Biochemist: A tryptophan sits among the helices of this site, on an M1 family aminopeptidase from Micrococcales. The target sequence, possibly a single domain, is: MSPQRWADIWLNEGWATYAAHLWREHRGTTTAQAEFDAVMAVPADDEFWDVVVADPGAEHLFADAVYDRGAATLHALRTKIGDEAFFALAKQWVARHDDGTASTADFEALAEEVAGQDLGHFFDVWVRTPGKPTDW

The starting minibinder, 64 residues long, is: MKVSEIFKEAISDELIVIAYLYTKKELEKYKNHPKYPELMELLREGVRTGDFDVLDDFIEEYMN

Folding the sequences together gives this model.
Amino acid sequence: MSPQRWADIWLNEGWATYAAHLWREHRGTTTAQAEFDAVMAVPADDEFWDVVVADPGAEHLFADAVYDRGAATLHALRTKIGDEAFFALAKQWVARHDDGTASTADFEALAEEVAGQDLGHFFDVWVRTPGKPTDW
Amino acid sequence: MKVSEIFKEAISDELIVIAYLYTKKELEKYKNHPKYPELMELLREGVRTGDFDVLDDFIEEYMN
Repeated sequence: MSPQRWADIWLNEGWATYAAHLWREHRGTTTAQAEFDAVMAVPADDEFWDVVVADPGAEHLFADAVYDRGAATLHALRTKIGDEAFFALAKQWVARHDDGTASTADFEALAEEVAGQDLGHFFDVWVRTPGKPTDW
Repeated sequence: MKVSEIFKEAISDELIVIAYLYTKKELEKYKNHPKYPELMELLREGVRTGDFDVLDDFIEEYMN
């Protein structure tokens, strides 16, 4: 797997992790917000936040932080753009990129198109920068 | 698991997308099977048509 493909693993694994949260919410055993709050409870000085999910490096490629931060990123996006736009984005993403060939840049562009707003700062903070996000 | 049963619970467009992504991850346990590409195509076809019985039959016949 090339370094460019490593940059996009968070997207597939984040969606898989977040979809499990949403399915369990449908079933009544958790909520998406509770799962997000658990990630955000990790202290800012924890090494969990050291991983840049769009650039994890070989040693962090399949780290739990990539999966869990990836899912948290999707939930944060949902809260930023609203449920209607978020699930429209999810449907269009699946319809256009279900074969796994899409990149982070493709997802960012689609998110901005569907939400009708600039999300560059959001994606910089959540997927391209180490550290616990404080504003997005 | 029976995929048709998961999708019976998916009574909205939002739940259909969630069920798809959830099921896609669950089927990765078969990723090394020679028929995995066909399996994933049947999942995608099921989302397009609403019929997941073909996928369930395929799993029973070839994956177990």

How do they meet?

Structural biologist: That tryptophan, target W23, touches binder I6 and E9 in helix 1 and I18, A19 and Y22 in helix 2. Helix 2 also runs past target F87, K91 and V94 to loop residue D98. All structures and effects here come from comparing computed models, not from measurement.

Biochemist: Is a binder mutant with I18->F and K25->Y likely to gain or lose affinity?

Structural biologist: Likely to lose it. Binder F18 keeps target L22 and W23 but leaves F87. Y25 lies against target W15 and A16, giving up the lysine's salt bridge to target E13. Either the rigid ring at 18 or the missing charge could be responsible.

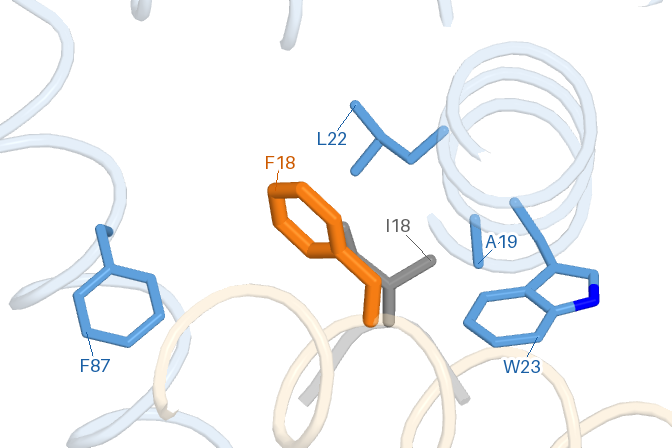
I18->F beside target A19, L22, W23 and F87, with the old side chain gray, the new one orange and the target blue. The close-ups each come from a single predicted structure, whose polar contacts are dashed; the text goes by what most predictions agree on, which may be fewer bonds.

Biochemist: Your verdict on I6->N, Y20->G and Y22->W: help, hindrance or neither?

Structural biologist: A large predicted hindrance, with no reliable placement of the binder. In the parent, our best design so far, I6 and Y22 cover target W23 and Y20 covers target V94. The edits remove nonpolar surface, enlarge a ring and put glycine in a helix, so there are several suspects.

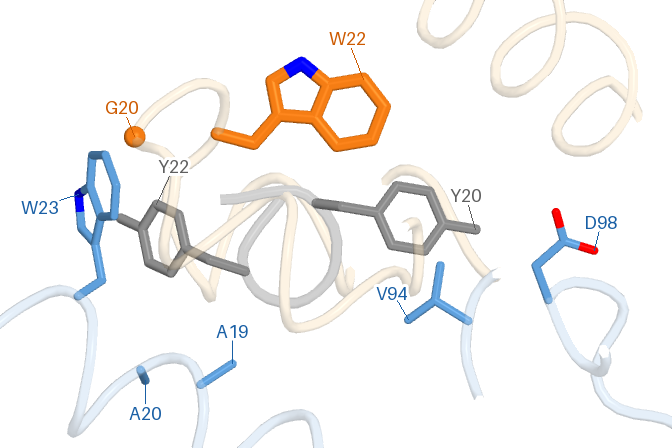
Y22->W and Y20->G, laid onto the parent's pose, with target A19, A20, W23, V94 and D98.

Biochemist: Would E14->D, I18->V and D57->N leave binding unaffected?

Structural biologist: No, predicted binding rises, and this mutant becomes the parent. Binder D14 stays on target F87 and takes over from D13 the salt bridge to target K91. V18 keeps target L22 and W23 without F87, so that contact looks dispensable. Binder V17 gains target V94, while position 57 stays off the interface. Shorter side chains may seat helix 2 better, though no edit is isolated.

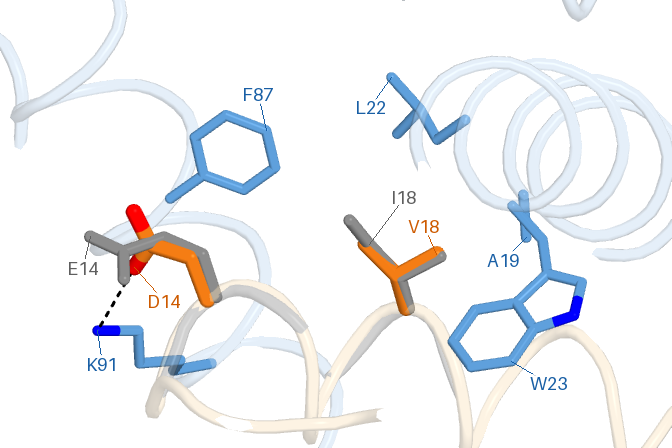
I18->V and E14->D with target A19, L22, W23, F87 and K91.

Biochemist: Does a mutant with D14->E, A19->L and Y20->F retain less affinity than the parent?

Structural biologist: No, about the same is predicted, and the parent stays. The pose shifts: binder I6 and E9 leave target W23, and L19 only grazes it. Binder E14 nears the target acids E25 and D83, while D13 recovers target K91. F20 keeps target V94 but lacks the hydroxyl that hydrogen-bonded to D98. Gains and losses may cancel.

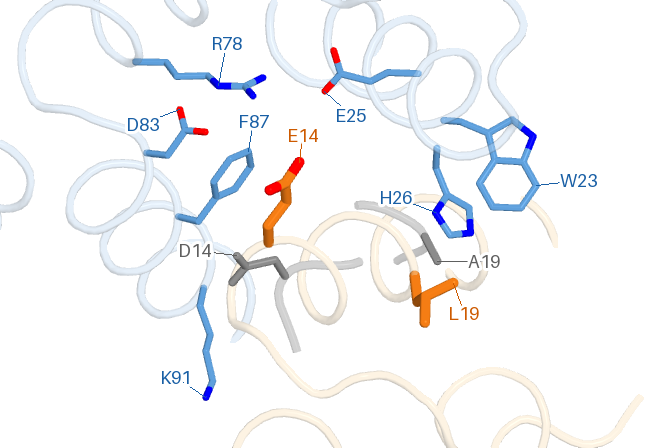
D14->E and A19->L with target W23, E25, H26, R78, D83, F87 and K91.

Biochemist: Assess I6->V, A10->W and A19->F: gain or loss?

Structural biologist: A large predicted loss, without a dependable pose. Binder I6 and A19 rest on target W23 in the parent, and loop residue A10 brushes it. Two new aromatic rings might crowd that tryptophan.

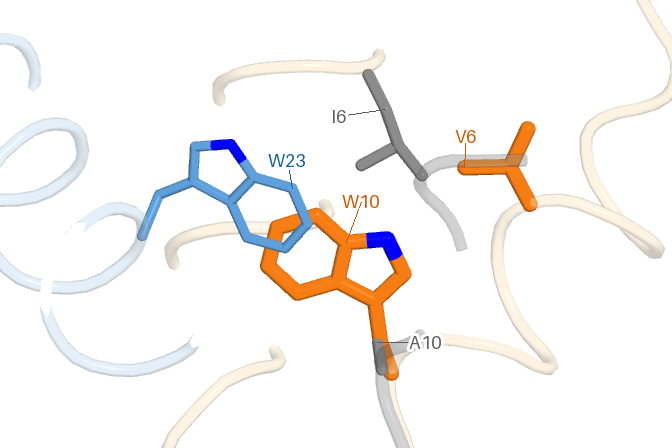
A10->W and I6->V around target W23.

Biochemist: Do E9->W and V17->W help or hinder?

Structural biologist: They hinder badly in the prediction, which settles on no convincing complex. Binder E9 normally lies on target W23, hydrogen-bonds to H26 and pairs with R27, while V17 nestles against target A90, K91 and V94. Tryptophan cannot supply the charge and may be too large at 17.

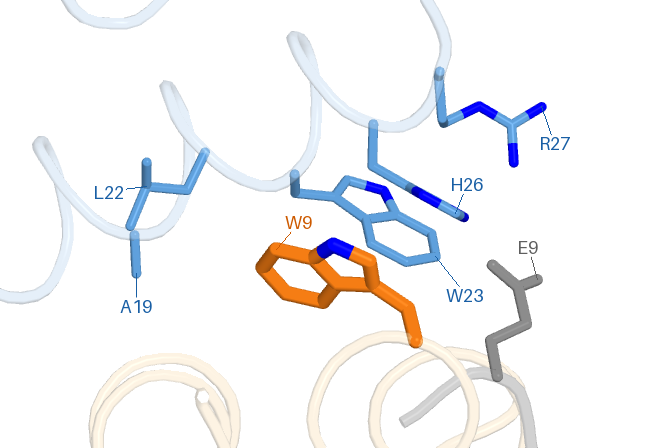
E9->W with target A19, L22, W23, H26 and R27.

Biochemist: Is it true that E9->K, L15->Y and E28->D leave binding unchanged?

Structural biologist: No, predicted binding drops sharply. Binder K9 still touches target W23 but sets a positive charge beside R27, a plausible penalty. Y15 contacts target H26 as leucine does. D28 escapes the like charge of target E13, evidently without rescuing the mutant.

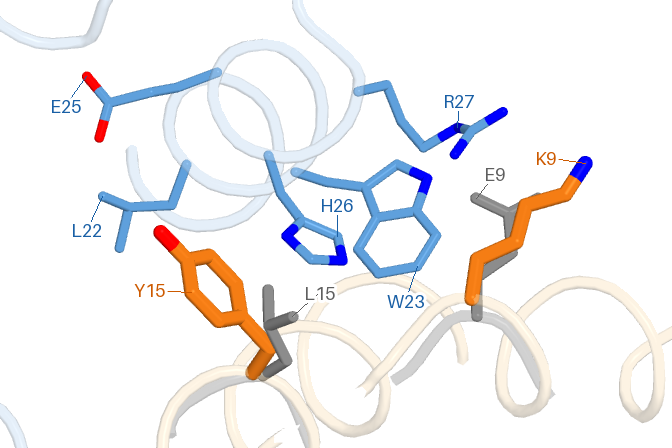
E9->K and L15->Y with target L22, W23, E25, H26 and R27.

Biochemist: With M40->L and L55->A, does the binder keep less affinity?

Structural biologist: No, it is predicted to hold more, and both edits carry forward. These positions, in binder helices 3 and 4, make no lasting target contact before or after, so contacts don't explain the gain.

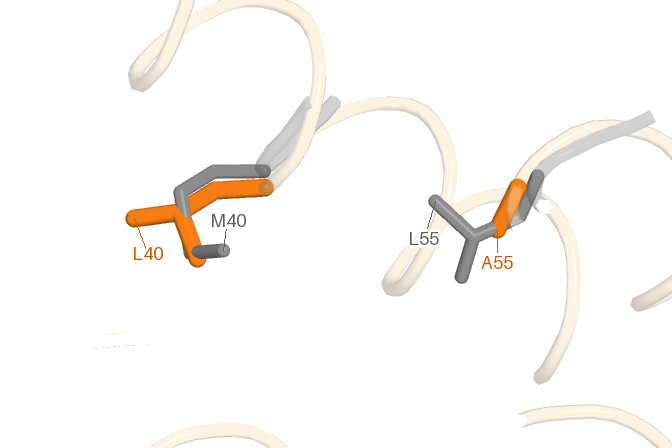
M40->L and L55->A, with no target residue close enough to draw.

Biochemist: Are E28->S and E41->S likely to gain or lose affinity?

Structural biologist: Likely to gain, giving a new parent. Binder E28, in helix 2, sits near target E13, and neutral serine removes that like-charge pairing. Relieved repulsion is a reasonable inference, but position 41 in helix 3 could contribute despite having no stable target contact.

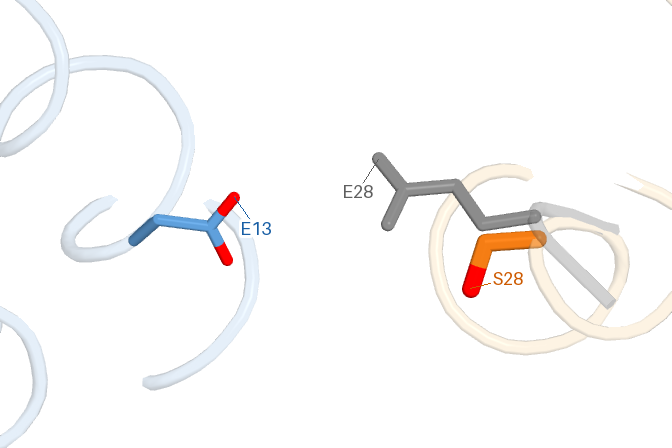
E28->S with target E13.

Biochemist: What is your verdict on L21->P with Y22->F?

Structural biologist: A severe predicted hindrance, leaving the binding mode uncertain. Binder L21 spans target W15 and V94 in the parent, and Y22 lies on target A20 and W23. Proline probably distorts helix 2, though the lost hydroxyl could matter too.

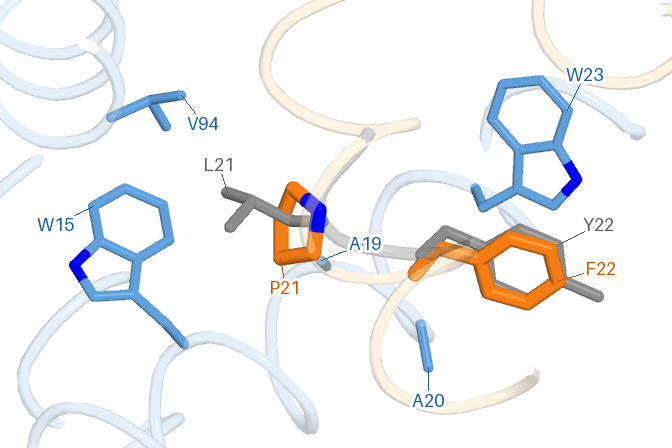
Y22->F and L21->P with target W15, A19, A20, W23 and V94.

Biochemist: Would binding be unaffected by L15->W and Y20->A?

Structural biologist: No, it falls steeply in the model, and no trustworthy pose emerges. Alanine removes the binder ring that covers target V94 and bonds to D98, while tryptophan may overfill the binder leucine's place against target H26.

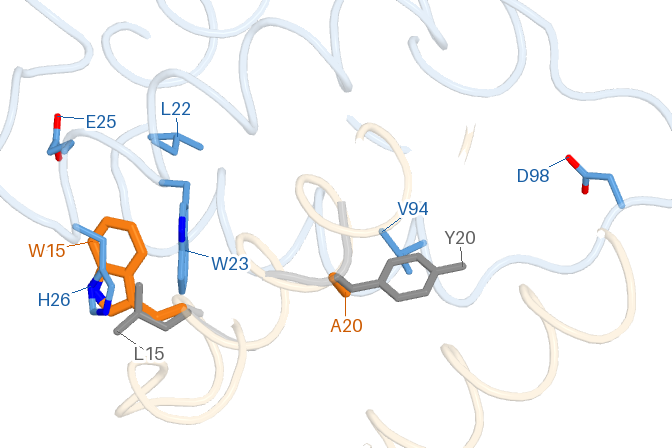
L15->W and Y20->A with target L22, W23, E25, H26, V94 and D98.

Biochemist: Does the E9->L, Y20->E mutant retain less affinity?

Structural biologist: Yes, far less is predicted, again without a credible pose. Binder L9 cannot form a salt bridge with target R27, and E20 would bring an acid toward target D98. Among replacements for Y20, only phenylalanine appears in a mutant that holds level, suggesting the ring matters.

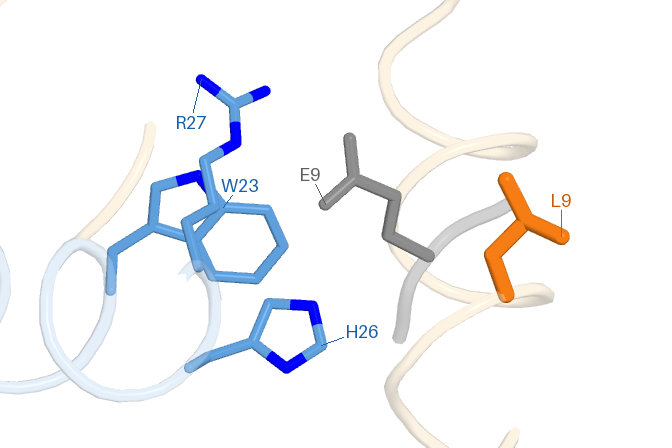
E9->L, laid onto the parent's pose, with target W23, H26 and R27.

Biochemist: Assess A19->M with L21->M: gain or loss?

Structural biologist: A large predicted loss. Binder M21 adds target A90 and W93 to W15 and V94, and M19 still meets target W23. However, binder V18 and Y22 come off that tryptophan. The longer chains may displace helix 2, so extra contacts need not mean a better fit.

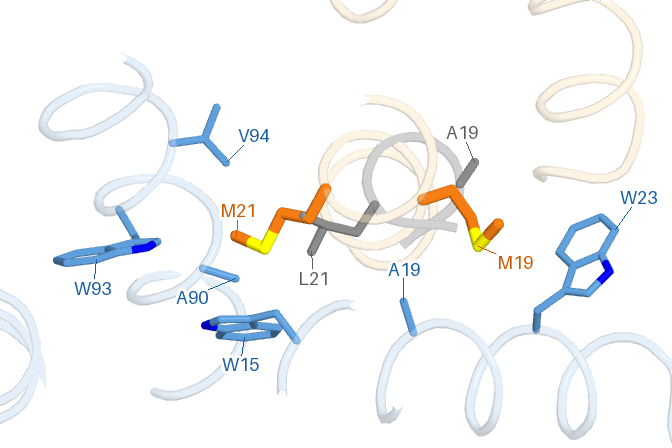
L21->M and A19->M with target W15, A19, W23, A90, W93 and V94.

Biochemist: Are E9->Q, D13->E and L15->Y a help, a hindrance or neither?

Structural biologist: A strong predicted hindrance. Binder Q9 stays on target W23 but offers R27 a hydrogen bond in place of a salt bridge. Binder E13 gains a bridge to target K91, and Y15 remains on target H26. The lost charge is one suspect, but the tyrosine also recurs in poor mutants.

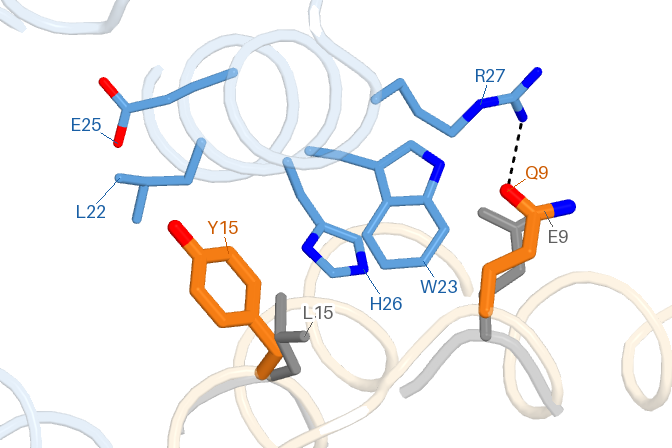
E9->Q and L15->Y with target L22, W23, E25, H26 and R27.

Biochemist: Is it true that I6->M and K24->V make no difference?

Structural biologist: No, expected binding drops a long way. Binder M6 keeps target W23, but V24 gives up the lysine's salt bridge to target D98, and binder R44 loses its bridge there too. Leaving that acid unpaired may be the cost.

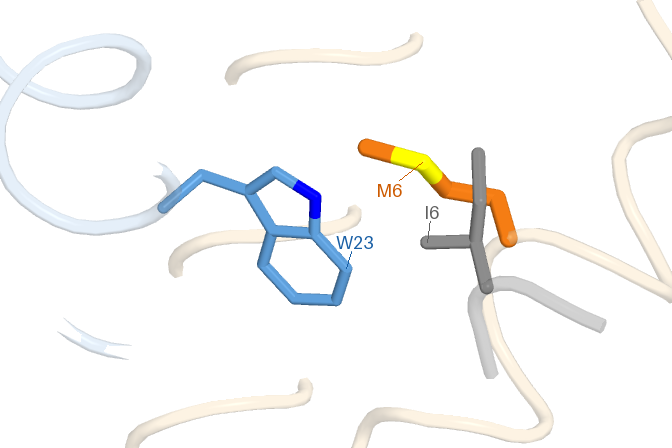
I6->M against target W23.

Biochemist: Does a mutant with D13->E, V17->A and A19->V hold less affinity?

Structural biologist: Yes, much less, as modelled. Binder A17 keeps target A90 and K91 but no longer reaches V94, and binder E13 only skims K91. V19 touches target W23 while binder V18 loses it. Shrinking one position and enlarging another may unseat the helix.

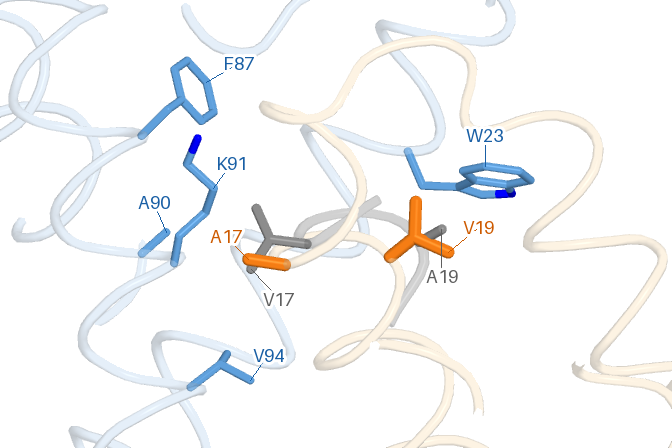
V17->A and A19->V with target W23, F87, A90, K91 and V94.

Biochemist: Which design comes out best overall?

Structural biologist: The one carrying E14->D, I18->V, E28->S, M40->L, E41->S, L55->A and D57->N. It has a confidently modelled interface and is predicted to bind far better than the start. Its sequence is: MKVSEIFKEAISDDLIVVAYLYTKKELSKYKNHPKYPELLSLLREGVRTGDFDVADNFIEEYMN

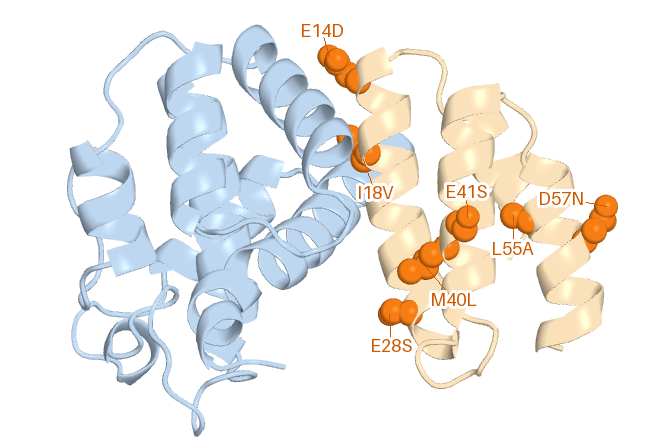
The final complex, target pale blue and binder pale orange, with side chains changed from the start as orange spheres.

Biochemist: So what does this target want from a binder?

Structural biologist: The predictions favor a close nonpolar fit around target W23, from binder I6, compact V18 and A19, and aromatic Y22. They favor medium-sized V17 and L21 and a ring at binder 20 over target V94, with binder L15 against target H26.

Around that core they favor complementary charges: binder E9 for target R27, binder D14 for target K91, and binder K24 and R44 for target D98. A neutral residue at binder 28 suits the nearby target E13.

They disfavor losing those charge pairs, putting proline or glycine in helix 2, and adding bulk at binder 15, 17 or 18. Enlarging binder 19 at best breaks even, in a shifted pose. Since every mutant combines edits, each single-position preference remains an inference.